Researcher: What surface of LsrG, the autoinducer 2-degrading protein, does this nanobody cover?

Target sequence: MYVVTVTFDVKGAFYDAFLRLVKKNASLSKEETGCRQFDVCTDNANNQVFLYEKYDSRQAFEHHLVTAHFFSFEQACIGKLDNKKVQCFEEIWPLQEE

Starting nanobody: QVQLVESGGGVVQPGRSLRLSCAASGFIYSDSMNGWYRQAPGKQRELVASITSGDGRKNYADSVKGRFTISRDNSKNTMYLQMNSLKPEDTAVYYCATILLRGNIISRYWGQGTQVTVSS

Here is the predicted structure of the unmutated complex.
Amino acid sequence: MYVVTVTFDVKGAFYDAFLRLVKKNASLSKEETGCRQFDVCTDNANNQVFLYEKYDSRQAFEHHLVTAHFFSFEQACIGKLDNKKVQCFEEIWPLQEE
Amino acid sequence: QVQLVESGGGVVQPGRSLRLSCAASGFIYSDSMNGWYRQAPGKQRELVASITSGDGRKNYADSVKGRFTISRDNSKNTMYLQMNSLKPEDTAVYYCATILLRGNIISRYWGQGTQVTVSS
């Protein structure tokens, strides 16, 4: 099991467009065979979005990184973010993933 | 230093084939996620084909499925794109790219591009 968290601080003028784009990327990502969970959490008052992503393996996340929908999402966000922080976790409790 | 050098572009007639090569230095293809992208004039860059690290799972854009094949030769640290049955709509600058995942750091690197022109 492999967990990825992402925090976006989004420029205010782009925030509504970002919400549409990130939800589209989330929906397509959930169709990936190795993607178990892809939650979009929003703090609209602060133009902040948090992603909680869960994959079967590091290799499943690597597949996500080379999908067309992820590339399209990244391209749309160029120059539109104040900050992006990515964290990857392999040490996950509880340890009951198959 | 990570470097990617594309080669094999050119001008060809519709229905013909080309093979693009991407020689890498500063990293090993089997340890990275790799792909071919293209950008036609006035269009956004798009993913054409990808190959993952390790045993190499491959993906293709719908517009090229059945015509293009991505591969790599780990002994030469080189990635290839075999392009068969070329169409005028395949005309673009083709870029190879790699994604390196090292801990929490995701780094993307691009080649300089090679022109492919399919003219009738």

Modeller: Mostly a helical stretch of the target from R58 to E74, plus neighbouring strand residues including Q87 and C88. Numbering is sequential along each chain, with no antibody scheme. Every structure here, and every gain, loss or tie, is computed rather than measured.

Researcher: With the starting nanobody as the parent, what do S53L and N104Q do together?

Modeller: They are predicted to diminish binding. In the parent, CDR2's S53 hydrogen-bonds to target E62, and CDR3's N104 touches target Q87 and bonds to the C88 backbone. The mutant cannot be placed reliably, and either mutation could be responsible.

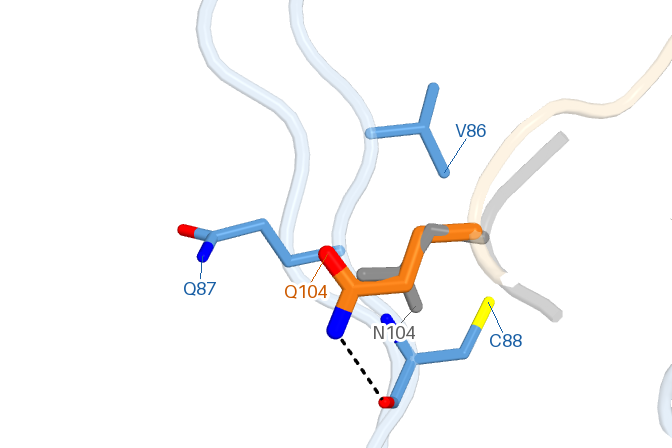
N104Q near target V86, Q87 and C88, with the old side chain gray, the new one orange and target residues blue. These views use one predicted model apiece and draw its polar contacts as dashes; the text counts only contacts that most of the models share.

Researcher: And S53F with R108Y?

Modeller: Predicted binding is much weaker. The pair removes the serine hydroxyl and the salt bridge from CDR3's R108 to target E74. Either loss could matter, and the new contacts are uncertain.

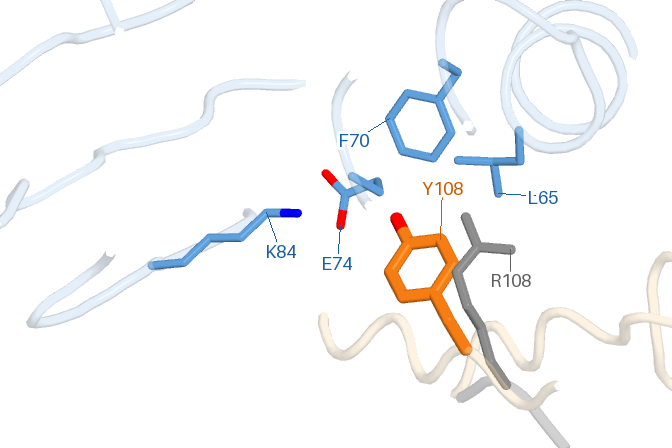
R108Y with target L65, F70, E74 and K84.

Researcher: What about N104S?

Modeller: Predicted binding is essentially unchanged. Serine keeps the contact with target Q87 and the bond to the C88 backbone, so a smaller polar group seems sufficient here. The parent stays.

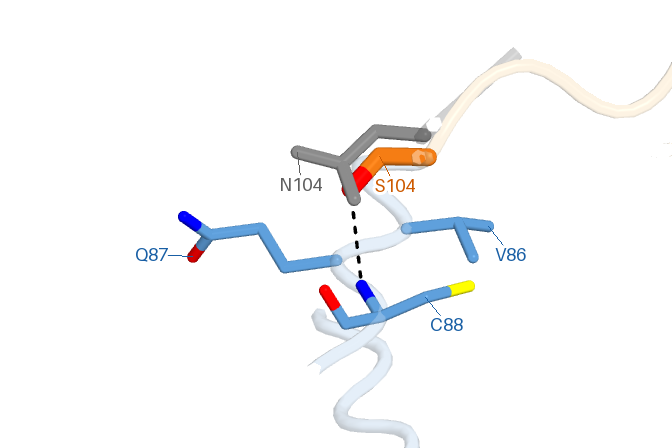
N104S beside target V86, Q87 and C88.

Researcher: And I99V, in CDR3?

Modeller: It is predicted to bind about equally well, and is not kept. Isoleucine rests against target L65, while valine meets both L65 and V66. Either seems to suit this hydrophobic patch.

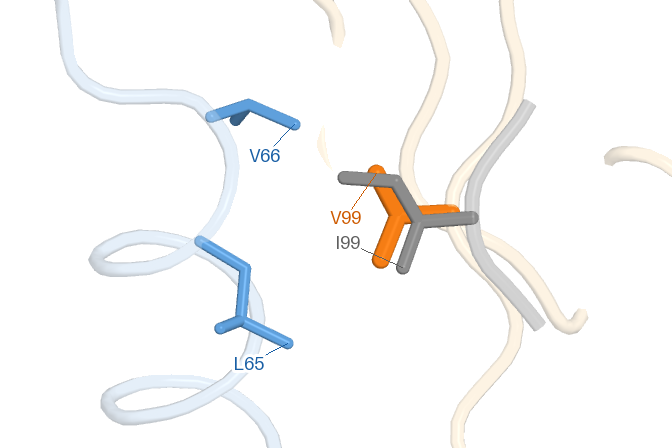
I99V beside target L65 and V66.

Researcher: What does G103K do in that loop?

Modeller: Predicted binding holds level, so glycine stays. Both residues only graze target C88, which may be why the added bulk and charge matter little.

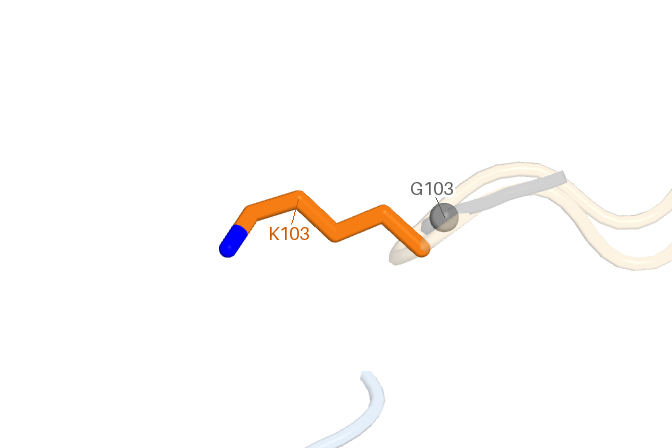
G103K, with no target residue close enough to draw.

Researcher: How does R108L fare?

Modeller: This mutant is predicted to bind far worse, and its placement is unclear. Leucine cannot form arginine's salt bridge with target E74, suggesting that this charge pair anchors the interface.

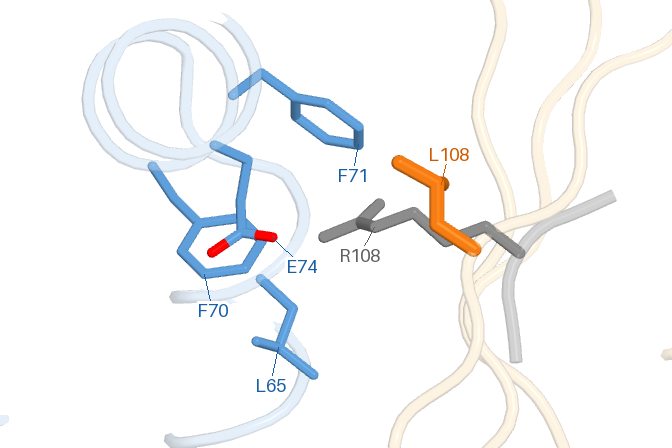
R108L with target L65, F70, F71 and E74.

Researcher: And L101Y, also in CDR3?

Modeller: Predicted binding is similar, and leucine stays. It lies against target R58 and F61, with a backbone hydrogen bond to R58. Tyrosine touches R58 and bonds to E62 instead, while contacts elsewhere shift. The gains and losses apparently cancel.

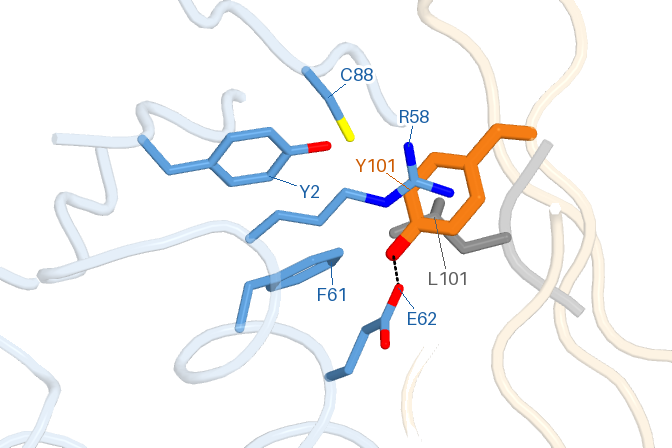
L101Y among target Y2, R58, F61, E62 and C88.

Researcher: What about R108E?

Modeller: It is predicted to diminish binding sharply. No dependable arrangement emerges, but glutamate would presumably replace the attraction to target E74 with repulsion.

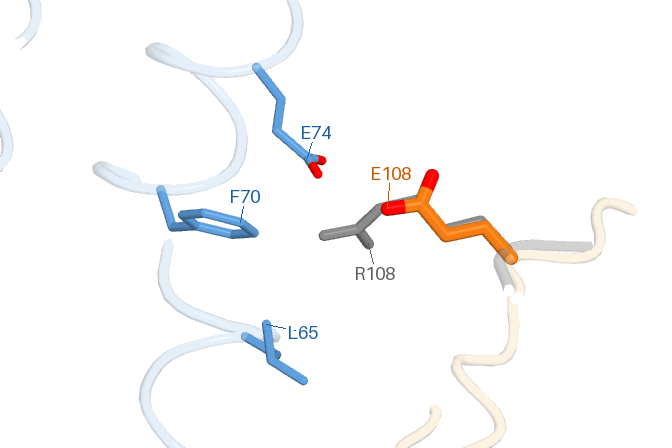
R108E laid onto the parent's pose, with target L65, F70 and E74.

Researcher: And M33H, in CDR1?

Modeller: Predicted binding is weaker. Methionine lies against target E62 and V66. A rigid ring may fit there less easily than a flexible chain, though the mutant's contacts are unresolved.

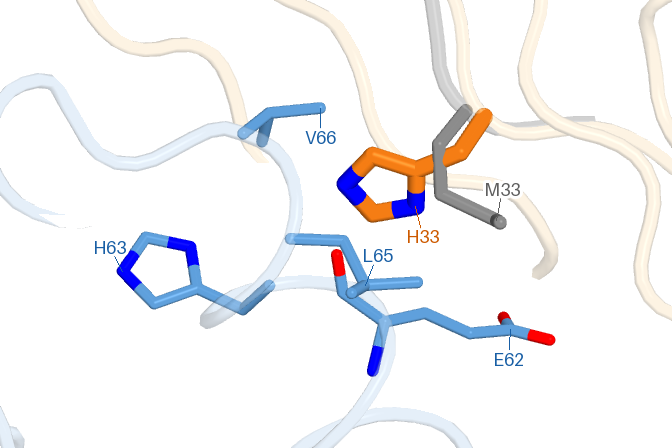
M33H with target E62, H63, L65 and V66.

Researcher: What happens with R57T and R108N?

Modeller: The mutant is predicted to bind worse, with no settled position. It gives up CDR2's R57, which leans on target H63, and the charge that pairs with target E74. The contacts do not explain why the drop is smaller than with R108L.

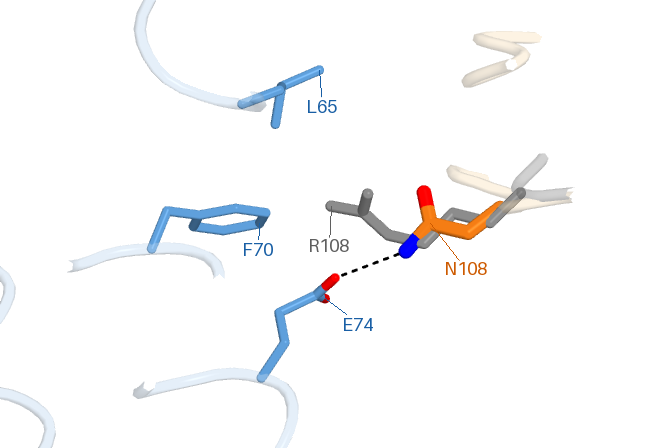
R108N with target L65, F70 and E74.

Researcher: And M33Q with G54K?

Modeller: Together they are predicted to boost binding, and this mutant becomes the parent. Glutamine loses methionine's contact with target V66 but hydrogen-bonds to E62. Position 54, in CDR2, makes no lasting contact before or after. This comparison cannot divide the credit.

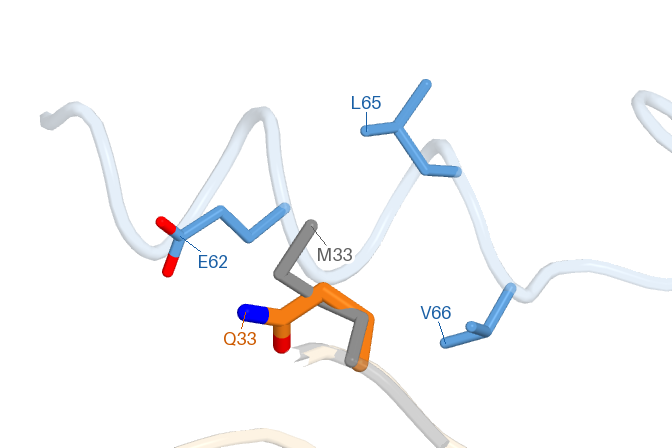
M33Q with target E62, L65 and V66.

Researcher: What do Q33M and I99V do to that parent?

Modeller: Predicted binding hardly moves, so neither is kept. Methionine trades the hydrogen bond to target E62 for contact with V66, and valine still touches L65. The bond appears dispensable. This mutant differs from the earlier I99V mutant only by G54K, hinting that the lysine helps, though its contacts do not show how.

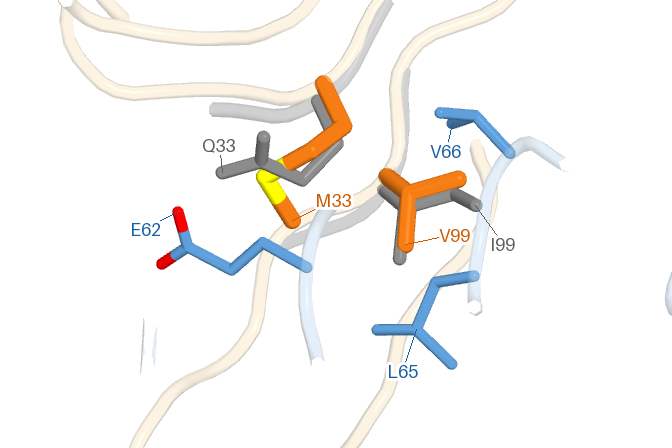
Q33M and I99V with target E62, L65 and V66.

Researcher: How about N59H with R108I?

Modeller: Predicted binding is far weaker, and the geometry is uncertain. In the parent, CDR2's N59 hydrogen-bonds to target H63, while binder R108 touches target F71 and pairs with E74. Losing that charge is a plausible cause, though N59H may contribute.

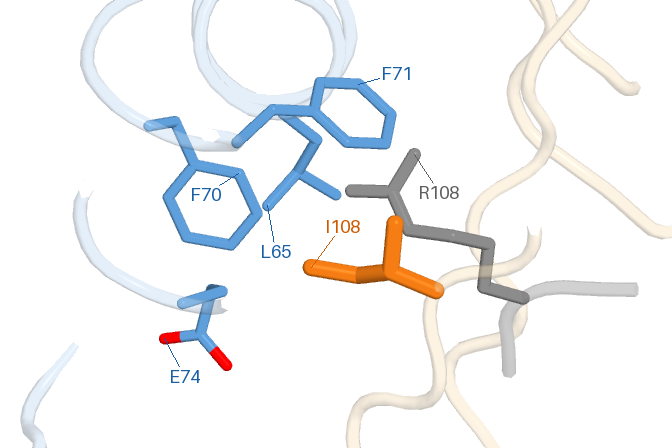
R108I with target L65, F70, F71 and E74.

Researcher: And I99V with R102E?

Modeller: Predicted binding is stronger, and both mutations join the parent. Valine reaches target V66 as well as L65, while binder Q33 picks up target V66 and binder K54 meets target Q59. Position 102, in CDR3, has no stable partner either way. I99V looks neutral on its own, so the charge reversal may contribute, but no mutant isolates it.

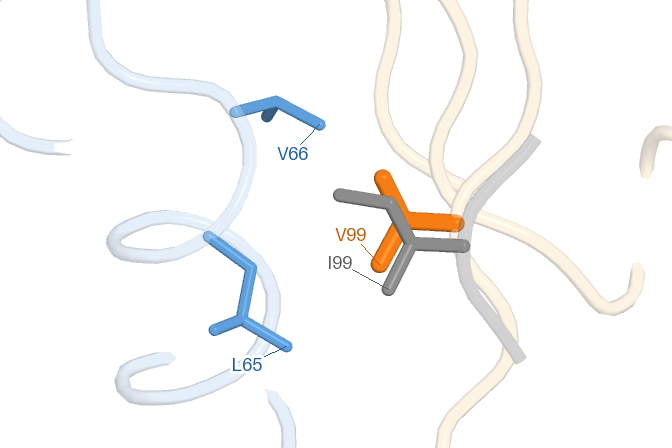
I99V beside target L65 and V66.

Researcher: What about D55E, in CDR2?

Modeller: This mutant is predicted to bind better and becomes the parent. Aspartate only brushes target H63, glutamate has no persistent partner, and binder K54 loses its contact with target Q59. The contacts do not explain the gain.

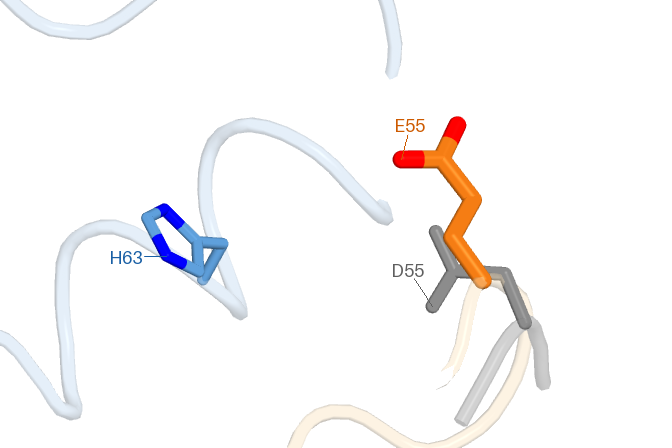
D55E near target H63.

Researcher: What happens with Q33T and N104S?

Modeller: This mutant is predicted to bind far worse, although both positions keep their contacts. Elsewhere, binder L47, S50 and R57 lose interactions with target T67, the V66 backbone and H63 respectively, while binder S53 gains a bond to target E62. N104S is neutral in the starting nanobody, so the short, branched threonine may shift the fit, but it is not tested alone.

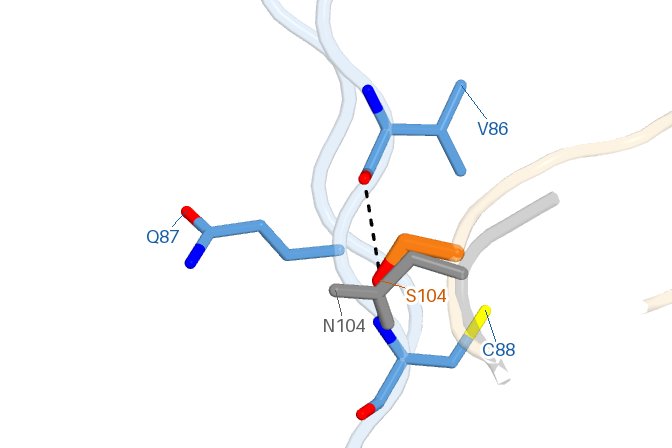
N104S with target V86, Q87 and C88.

Researcher: And Q33F with R108M?

Modeller: They are predicted to diminish binding greatly. The placement is unreliable, but these nonpolar side chains cannot reproduce the hydrogen bond to target E62 or the salt bridge to E74.

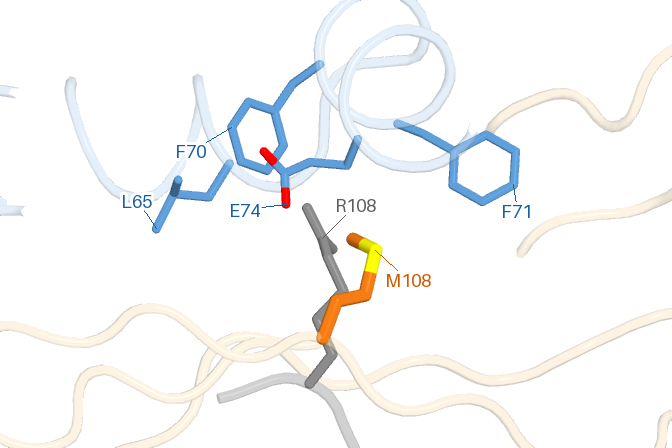
R108M with target L65, F70, F71 and E74.

Researcher: Which design ranks highest overall?

Modeller: The one carrying M33Q, G54K, D55E, I99V and R102E. It is predicted to bind far better than the start, with moderate confidence in its interface.

Its sequence: QVQLVESGGGVVQPGRSLRLSCAASGFIYSDSQNGWYRQAPGKQRELVASITSKEGRKNYADSVKGRFTISRDNSKNTMYLQMNSLKPEDTAVYYCATVLLEGNIISRYWGQGTQVTVSS

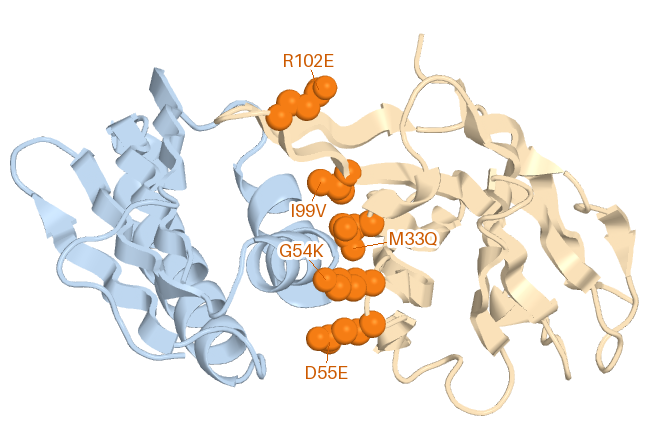
The final complex, with the target pale blue, the binder pale orange and side chains that differ from the start as orange spheres.

Researcher: What does this target want from a binder?

Modeller: The predictions most clearly favor arginine at 108, opposite target E74. They favor flexible glutamine or methionine at 33, valine or isoleucine at 99 against target L65, leucine or tyrosine at 101 beside target R58, and a small polar residue at 104, with asparagine the safest. Framework Y37, R45 and W110 cover target F71, and binder I106 meets target F61 and L65, though none of these is varied. Binder K54, E55 and E102 accompany predicted gains without steady contacts in the final design. The predictions argue against replacing R108, and for caution with rings or threonine at 33 and bulky hydrophobic residues at 53, although most evidence at those two positions comes from paired mutations.